Side-chain swaps in a minibinder against a Cytophagales acyl carrier protein

The target was an acyl carrier protein from Cytophagales.

Target sequence: MNVISTYKRIITVFQQYGIKTTGIKKFATFYNDLKMDPVFVMGLIFELELVAKRELVDDQIAMVDSPAQLVTLLINARSENNMLL

Starting binder sequence: SNPNLSPGEQAAENARKAEEYKKRLEAAQKEQAEVVAKSGSGGTPQGQAAKPLMEVTALVLKALEHPDEDIELLEFLLDIIEDLIKQLKAAQ

Structure prediction before any mutation:
């Protein structure tokens, strides 16, 4: 799977959680603006780690705030076998 | 919104959006270069933004090769680029 397809899957996962990726909602905070249950946010993080083949450590998970910021954290995370590029 | 457009009208709209996104990318790259030039002291905490900025920029350039397939992705990635540059500016 190429890098473009990986990011399209990331967008699809956000949409499956009811998170719009167009407009200002990609910067809405999960907990405060979107009022998401922490269990659902952890499920979202786990699913995106699988899609991106990345692993977030506890400190990075604690920093998770918005969809856009979560993508930034995944890019900076340790890559397993693949590069996002 | 899109179901009312003919194939030719949809292609023209996608081309217009792609040109807009290309101009946004060029403006963002210019702004990034200005931020880097001002912060020539190095060793800054902004390092967390630099890698994603480089990687997302490469993705946008690649997606612009086939813009009619990737319009939603282009919008998403450009918004991230602009936010990362905002973070870099705030860290100065």
């Amino acid at each position: 799977m190429n890098v473009i397809s990986t990011y399209k899957r990331i967008i699809t996962v956000f949409q499956q959680y009811g998170i719009k990726t167009t407009g200002i909602k990609k910067f809405a905070t999960f907990y405060n603006d979107l009022k998401m249950d922490p269990v659902f946010v952890m499920g979202l993080i786990f699913e995106l780690e699988l899609v991106a083949k990345r692993e977030l450590v506890d400190d990075q998970i604690a920093m998770v705030d918005s969809p856009a910021q979560l993508v930034t954290l995944l890019i900076n995370a340790r890559s397993e076998n693949n590069m996002l590029l | 919104s899109n179901p009312n457009l003919s194939p030719g009208e949809q292609a023209a709209e996608n081309a217009r959006k792609a040109e807009e996104y290309k101009k946004r990318l060029e403006a963002a790259q210019k702004e990034q270069a200005e931020v880097v030039a001002k912060s020539g002291s190095g060793g800054t905490p902004q390092g967390q933004a630099a890698k994603p900025l480089m990687e997302v920029t490469a993705l946008v350039l690649k997606a612009l090769e086939h813009p009619d397939e990737d319009i939603e992705l282009l919008e998403f990635l450009l918004d991230i680029i602009e936010d990362l540059i905002k973070q870099l500016k705030a860290a100065q």

Every structure and binding outcome described here was predicted by computation, and none was measured.

(1) K51→R + F76→A + L84→F ranked far worse than the starting binder, which served as the first reference. Binder F76, on helix 3, had rested against target I11, T21, K26 and V71, while binder L84 met target T72 and binder K51 lay near the like charge of target R54. The variant could not be placed reliably. Removing the aromatic ring may have left a gap, but that swap was not isolated.

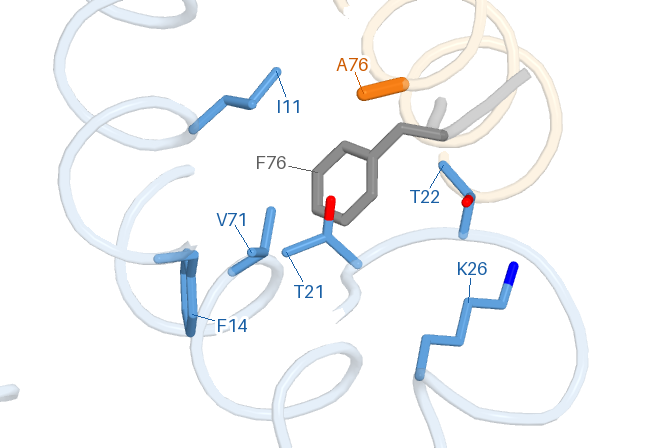
F76→A beside target I11, T21, K26 and V71, with the old side chain gray, the new one orange and target residues blue. Throughout, dashed lines are the polar contacts of just the one model drawn; the description keeps to bonds found in a majority of the models.

(2) With E55→M + E75→R + F76→L, predicted affinity fell sharply. In the reference, binder E55 touched target I75 and binder E75 touched target T22. The variant reversed the charge at position 75 and shrank its aromatic neighbour, but gave no dependable pose to show which change mattered.

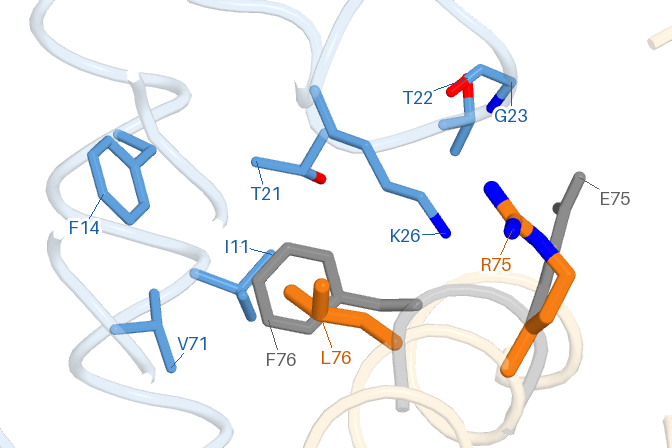
F76→L and E75→R near target I11, T21, T22 and K26.

(3) P52→H + D83→N was far less likely to bind, by the model. Binder P52, on helix 2, had contacted target T72, I75 and N76, and binder D83 had lain against target F27. Histidine adds bulk and polarity, whereas asparagine removes a charge with little change in shape. The binding position became uncertain, leaving their effects unresolved.

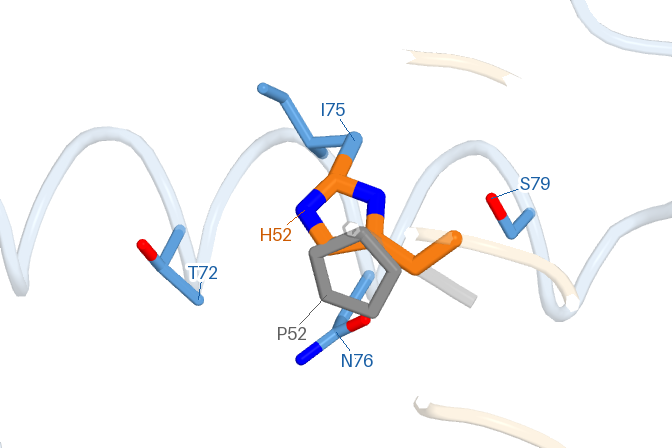
P52→H among target T72, I75 and N76.

(4) The modelled interface deteriorated severely with D70→L + F76→Q. Leucine could not reproduce the salt bridge from binder D70 to target K8, and glutamine offered a polar amide where a ring had met target I11 and V71. No convincing complex emerged, and either swap or their combination could have been responsible.

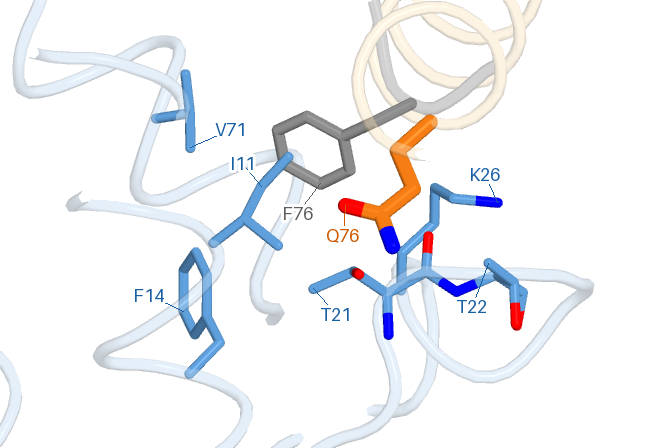
F76→Q laid onto the earlier pose, with target I11, F14, T21 and V71.

(5) Q48→T + L73→Y + D83→W ranked much worse. Binder Q48 had formed a backbone hydrogen bond with target N76, and binder L73 had nestled against target I4, Y7 and I11. Large rings at positions 73 and 83 may have crowded the contact face of helix 3, although the pose was too uncertain to confirm this.

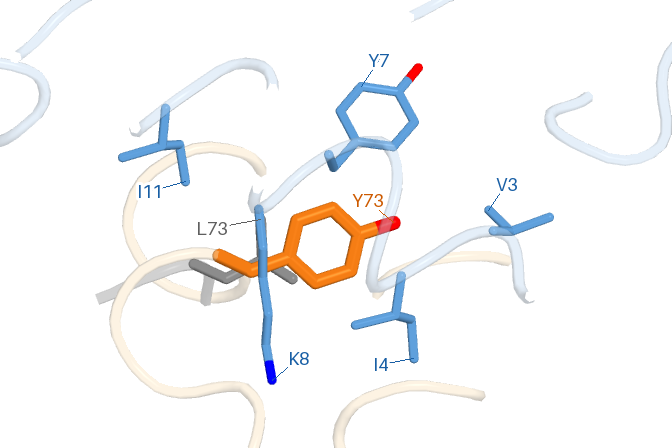
L73→Y beside target I4, Y7, K8 and I11.

(6) Predicted affinity rose with Q46→I + A63→Q, and both swaps were carried into the new reference. Binder A63 had only grazed target I4, whereas the longer glutamine packed against it. Position 46 made no persistent target contact before or after, and binder P52 lost its packing against target T72, I75 and N76. The added reach at position 63 was a plausible source of the gain, but it was not tested alone.

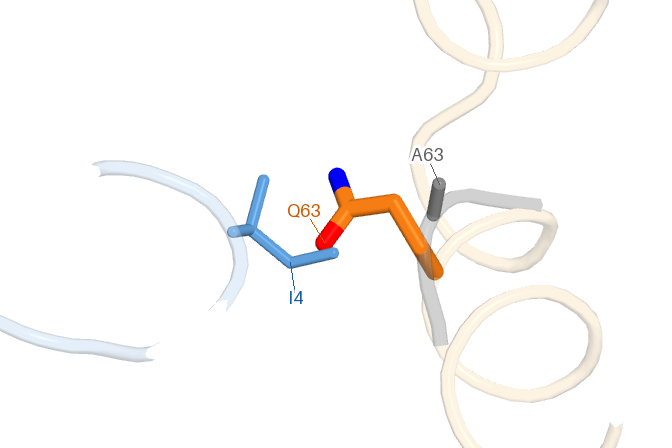
A63→Q next to target I4.

(7) L73→M + F76→Q left predicted affinity about unchanged and was not kept. Methionine retained the contact with target K8 and exchanged target Y7 for I11. Glutamine lost target K26 and V71, but touched target I11 and T22 and hydrogen-bonded to target T21. In the shifted pose, target K8 traded its salt bridge with binder D70 for a hydrogen bond with binder Q63. These new contacts may have compensated for the missing ring.

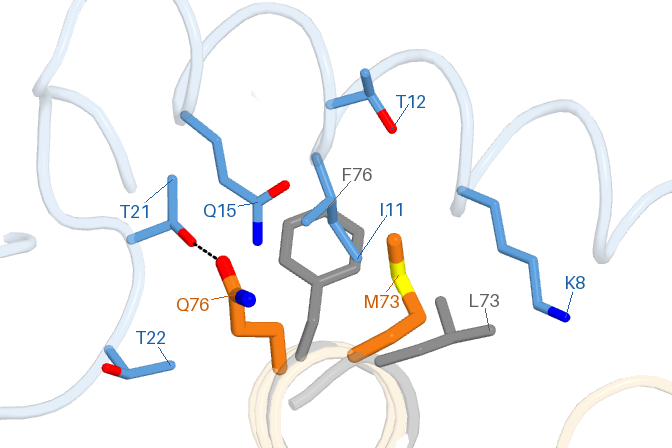
F76→Q and L73→M near target K8, I11, T21 and T22, with the old binder laid onto the new pose.

(8) Q29→A + Q32→F + P52→V ranked worse than the reference. The helix 1 positions, 29 and 32, had no lasting target contact in either design. Binder V52 pressed against target I75, which proline had merely brushed, and binder L53 and V60 also gained packing. However, binder L59 lost target V3 and binder F76 lost target K26. This mixed exchange did not clearly explain the decline.

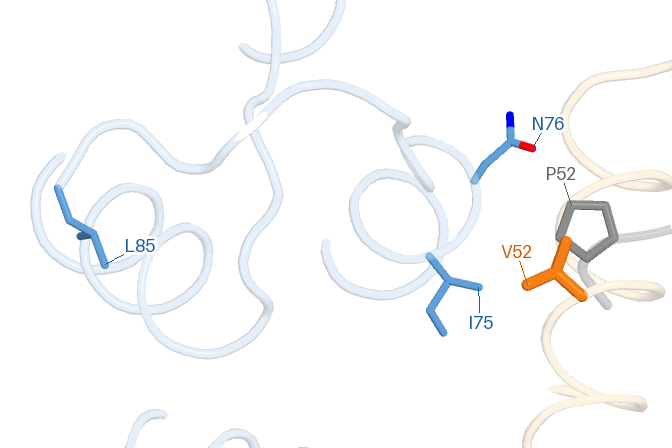
P52→V with target I75, N76 and L85.

(9) A large decrease in predicted affinity followed L77→Y + D83→W. Binder L77 had leaned on target Y7 and binder D83 on target F27, but the variant had no trustworthy placement. As in variant 5, tryptophan at position 83 came with another enlarged side chain, suggesting limited room along helix 3.

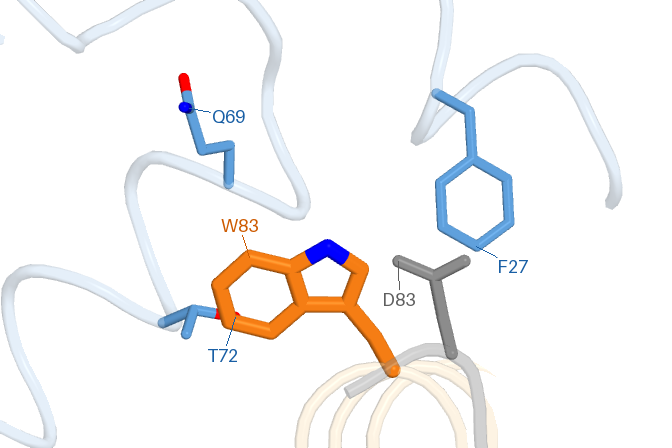
D83→W laid onto the earlier pose, beside target F27, Q69 and T72.

(10) E55→D + L77→K + L84→E made binding far less likely, by the model. Binder E55 had no regular partner in the reference, but the two leucines had covered target Y7 and T72. No reliable pose was found. Burying a charge without a counter-charge is costly, which probably made lysine and glutamate poor substitutes here.

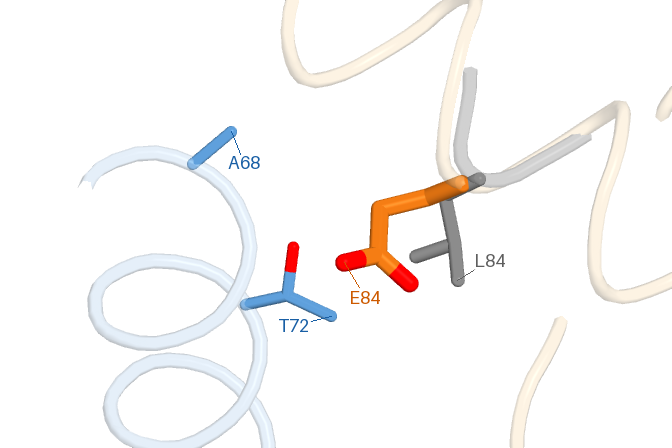
L84→E laid onto the earlier pose, near target A68 and T72.

(11) Predicted affinity decreased with F76→Y + L84→A. Tyrosine kept target I11 and T21 but exchanged target K26 and V71 for Y7 and T22, while alanine no longer reached target T72. The binder shifted, and its I80 came away from target A68. The added hydroxyl may have repositioned the ring, though the shorter side chain at position 84 could equally have contributed.

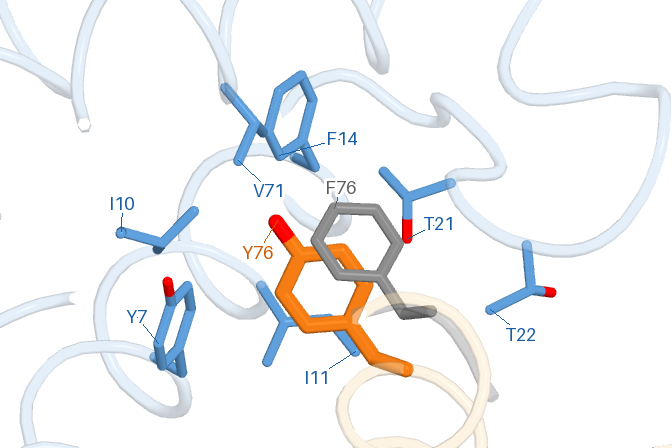
F76→Y among target Y7, I11, T21 and T22.

(12) With T57→A + Q63→R + D83→N, the modelled interface improved greatly, and this variant became the reference. Position 57 still lacked a steady target contact, arginine only skimmed target N2 and I4, and asparagine lay against target F27 as aspartate had. The gains appeared elsewhere: binder P45 made a backbone hydrogen bond to target N76, and binder A49 packed against target T72 and I75. Binder L59 and I80 lost target V3 and V71, respectively. Closer seating of the start of helix 2 may explain the gain, but no single swap could be credited.

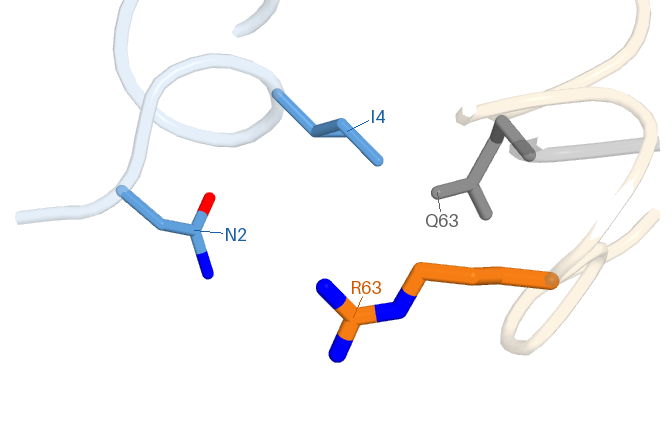
Q63→R near target N2 and I4, with the old binder laid onto the new pose.

(13) D70→Y + I80→Q ranked far worse than the new reference. Tyrosine removed the charge that had paired with target K8, and glutamine put a polar group where isoleucine had met target A68. Either change could have undermined helix 3's hold on the target, but the variant's contacts could not be modelled with confidence.

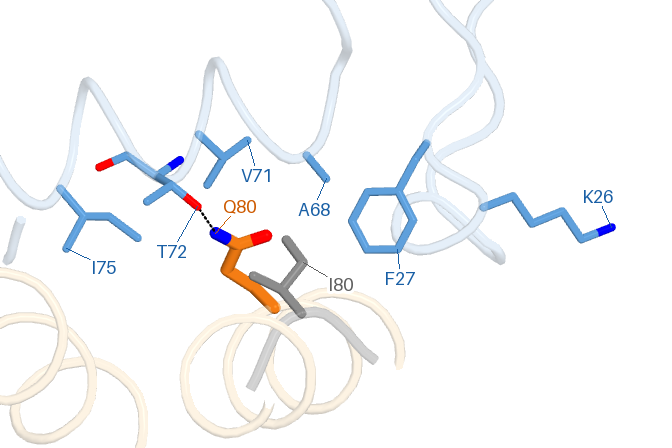
I80→Q surrounded by target F27, A68, V71 and T72.

(14) E75→T + F76→L caused a steep fall in predicted affinity. Threonine gave up only glancing contacts with target T22 and G23. Leucine still met target I11, T21 and K26, but lost the ring's contacts with target F14 and V71, suggesting that it filled this hydrophobic site less completely. Binder P45 and A49 also lost their hold on target T72, I75 and N76.

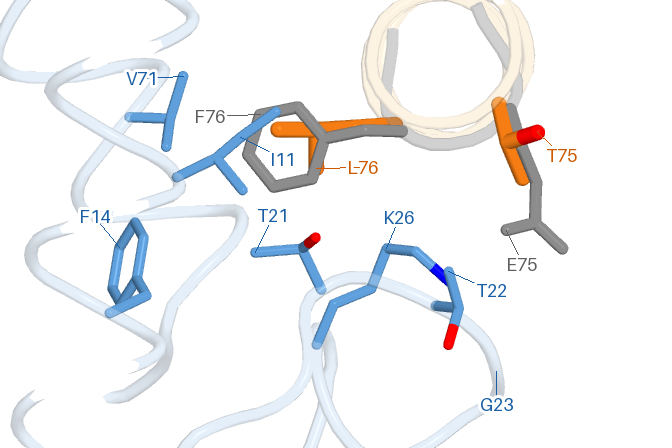
F76→L and E75→T with target I11, F14, T22 and V71.

(15) By the model, E55→F + V56→M was much less likely to bind. Local partners stayed the same: position 55 brushed target L85, and position 56 sat against target Y7 and L85. The pose moved, however, breaking the contacts of binder P45 and A49 and bringing binder R63 near the positive charge of target K8. The extra bulk may have displaced helix 2, at a cost that a new salt bridge from binder E75 to target K26 did not offset.

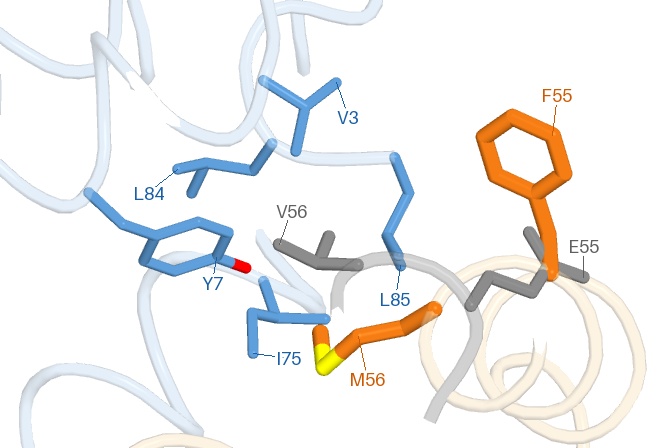
V56→M and E55→F near target Y7, I75 and L85.

(16) The modelled interface deteriorated sharply with V56→F + N83→I. Phenylalanine added target V3 to the valine's partners, isoleucine met target T72 instead of F27, and binder Q87 gained a hydrogen bond to target N76. Yet the binder shifted and again lost its P45 and A49 contacts. Together with variant 15, this suggested that a compact side chain suited position 56.

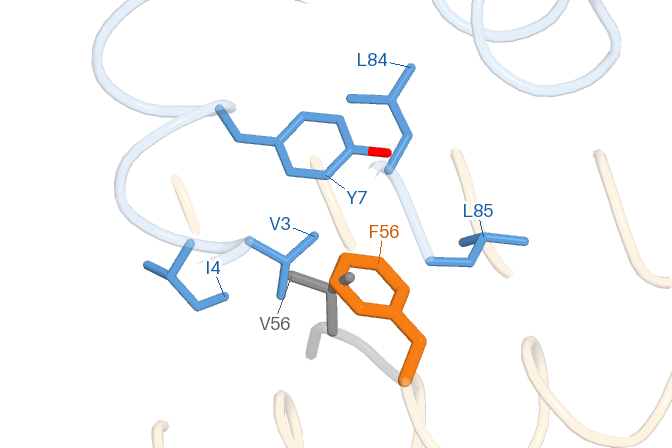
V56→F beside target V3, Y7 and L85.

(17) L59→A + N83→H ranked much worse. Alanine kept target I4 and also reached target V3 in an altered pose, while histidine made only faint contact with target F27. Binder I80 regained target V71, but the contacts of binder P45 and A49 disappeared. The smaller residue at position 59 may have let helix 2 tilt, although its effect was not separated from that of the histidine.

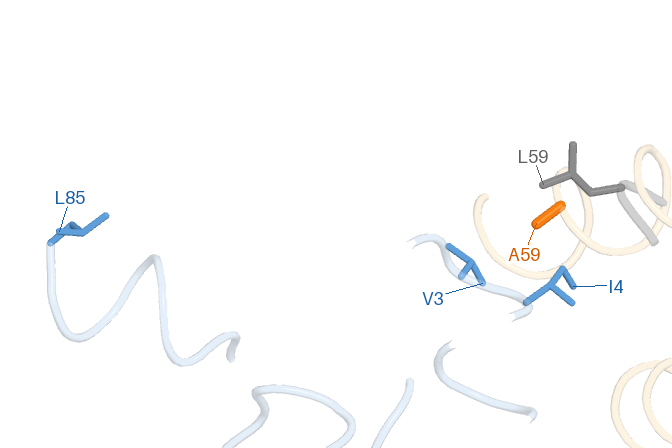
L59→A with target V3, I4 and L85.

(18) Predicted affinity fell with P45→H + V60→I. Histidine preserved the backbone hydrogen bond to target N76, and isoleucine rested on target I4 just as valine had. The contacts therefore did not explain the result, though the loss of proline's backbone rigidity was one possible cause.

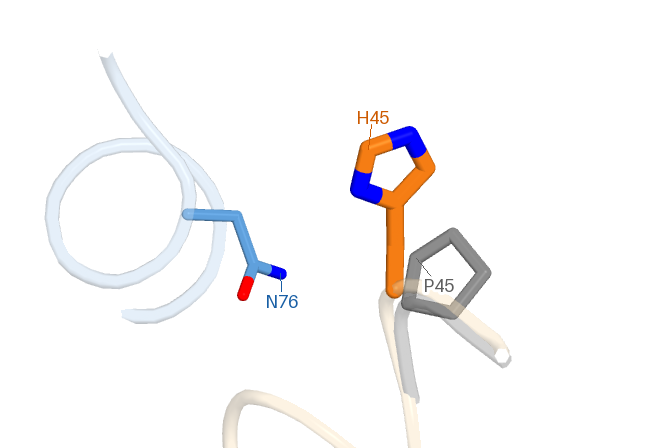
P45→H next to target N76.

(19) L59→Y + F76→L + I80→E greatly decreased predicted affinity. The swaps enlarged the side chain facing target I4, removed the ring that reached target F14 and V71, and introduced a charge where isoleucine had met target A68. Each could have disturbed hydrophobic packing, and no credible pose remained to distinguish them.

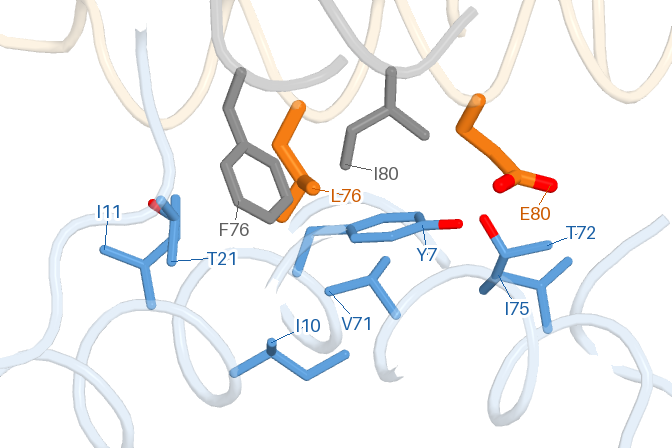
F76→L and I80→E among target I11, T21, V71 and T72.

The best design was variant 12, which ranked far better than the start and had a confidently predicted interface. Its net changes were Q46→I + T57→A + A63→R + D83→N.

Final binder sequence: SNPNLSPGEQAAENARKAEEYKKRLEAAQKEQAEVVAKSGSGGTPIGQAAKPLMEVAALVLKRLEHPDEDIELLEFLLDIIENLIKQLKAAQ

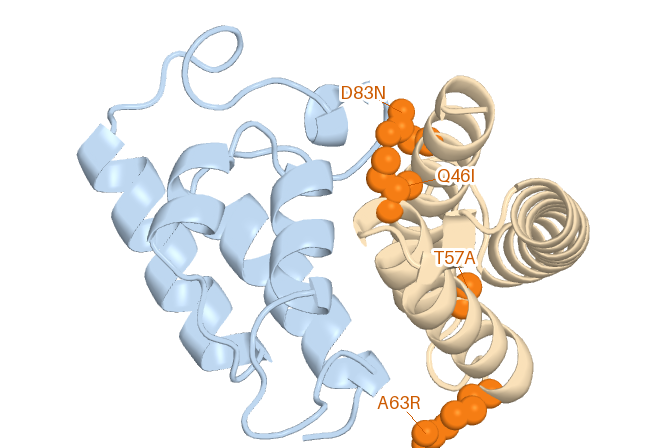
The whole final complex, with the target pale blue, the binder pale orange and side chains that differ from the start as orange spheres.

The predictions favored a largely hydrophobic face on binder helices 2 and 3, flanked by complementary charges, although grouped swaps made each positional preference an inference. On helix 3, the favored design placed F76 against target I11, F14, T21, K26 and V71, with aliphatic L73 and L77 on target Y7, I80 on target A68 and L84 on target T72. The binder's acidic E69 and D70 paired with target K8, its D79 paired with target K26, and its small, neutral N83 met target F27. On helix 2, binder P45 and A49 sat against target T72, I75 and N76, while the binder's nonpolar P52, L53, V56, L59 and V60 covered target I4, Y7, I75 and L85.

The predictions disfavored variants with bulky residues at binder position 56 or 83, polar or charged residues at 77, 80 or 84, or no acid at 70. Replacing binder F76 was tolerated only as glutamine alongside methionine at 73, and brought no predicted gain. Once the binder's P45 and A49 contacts had formed, every variant that lost them ranked far worse, even when it added contacts elsewhere.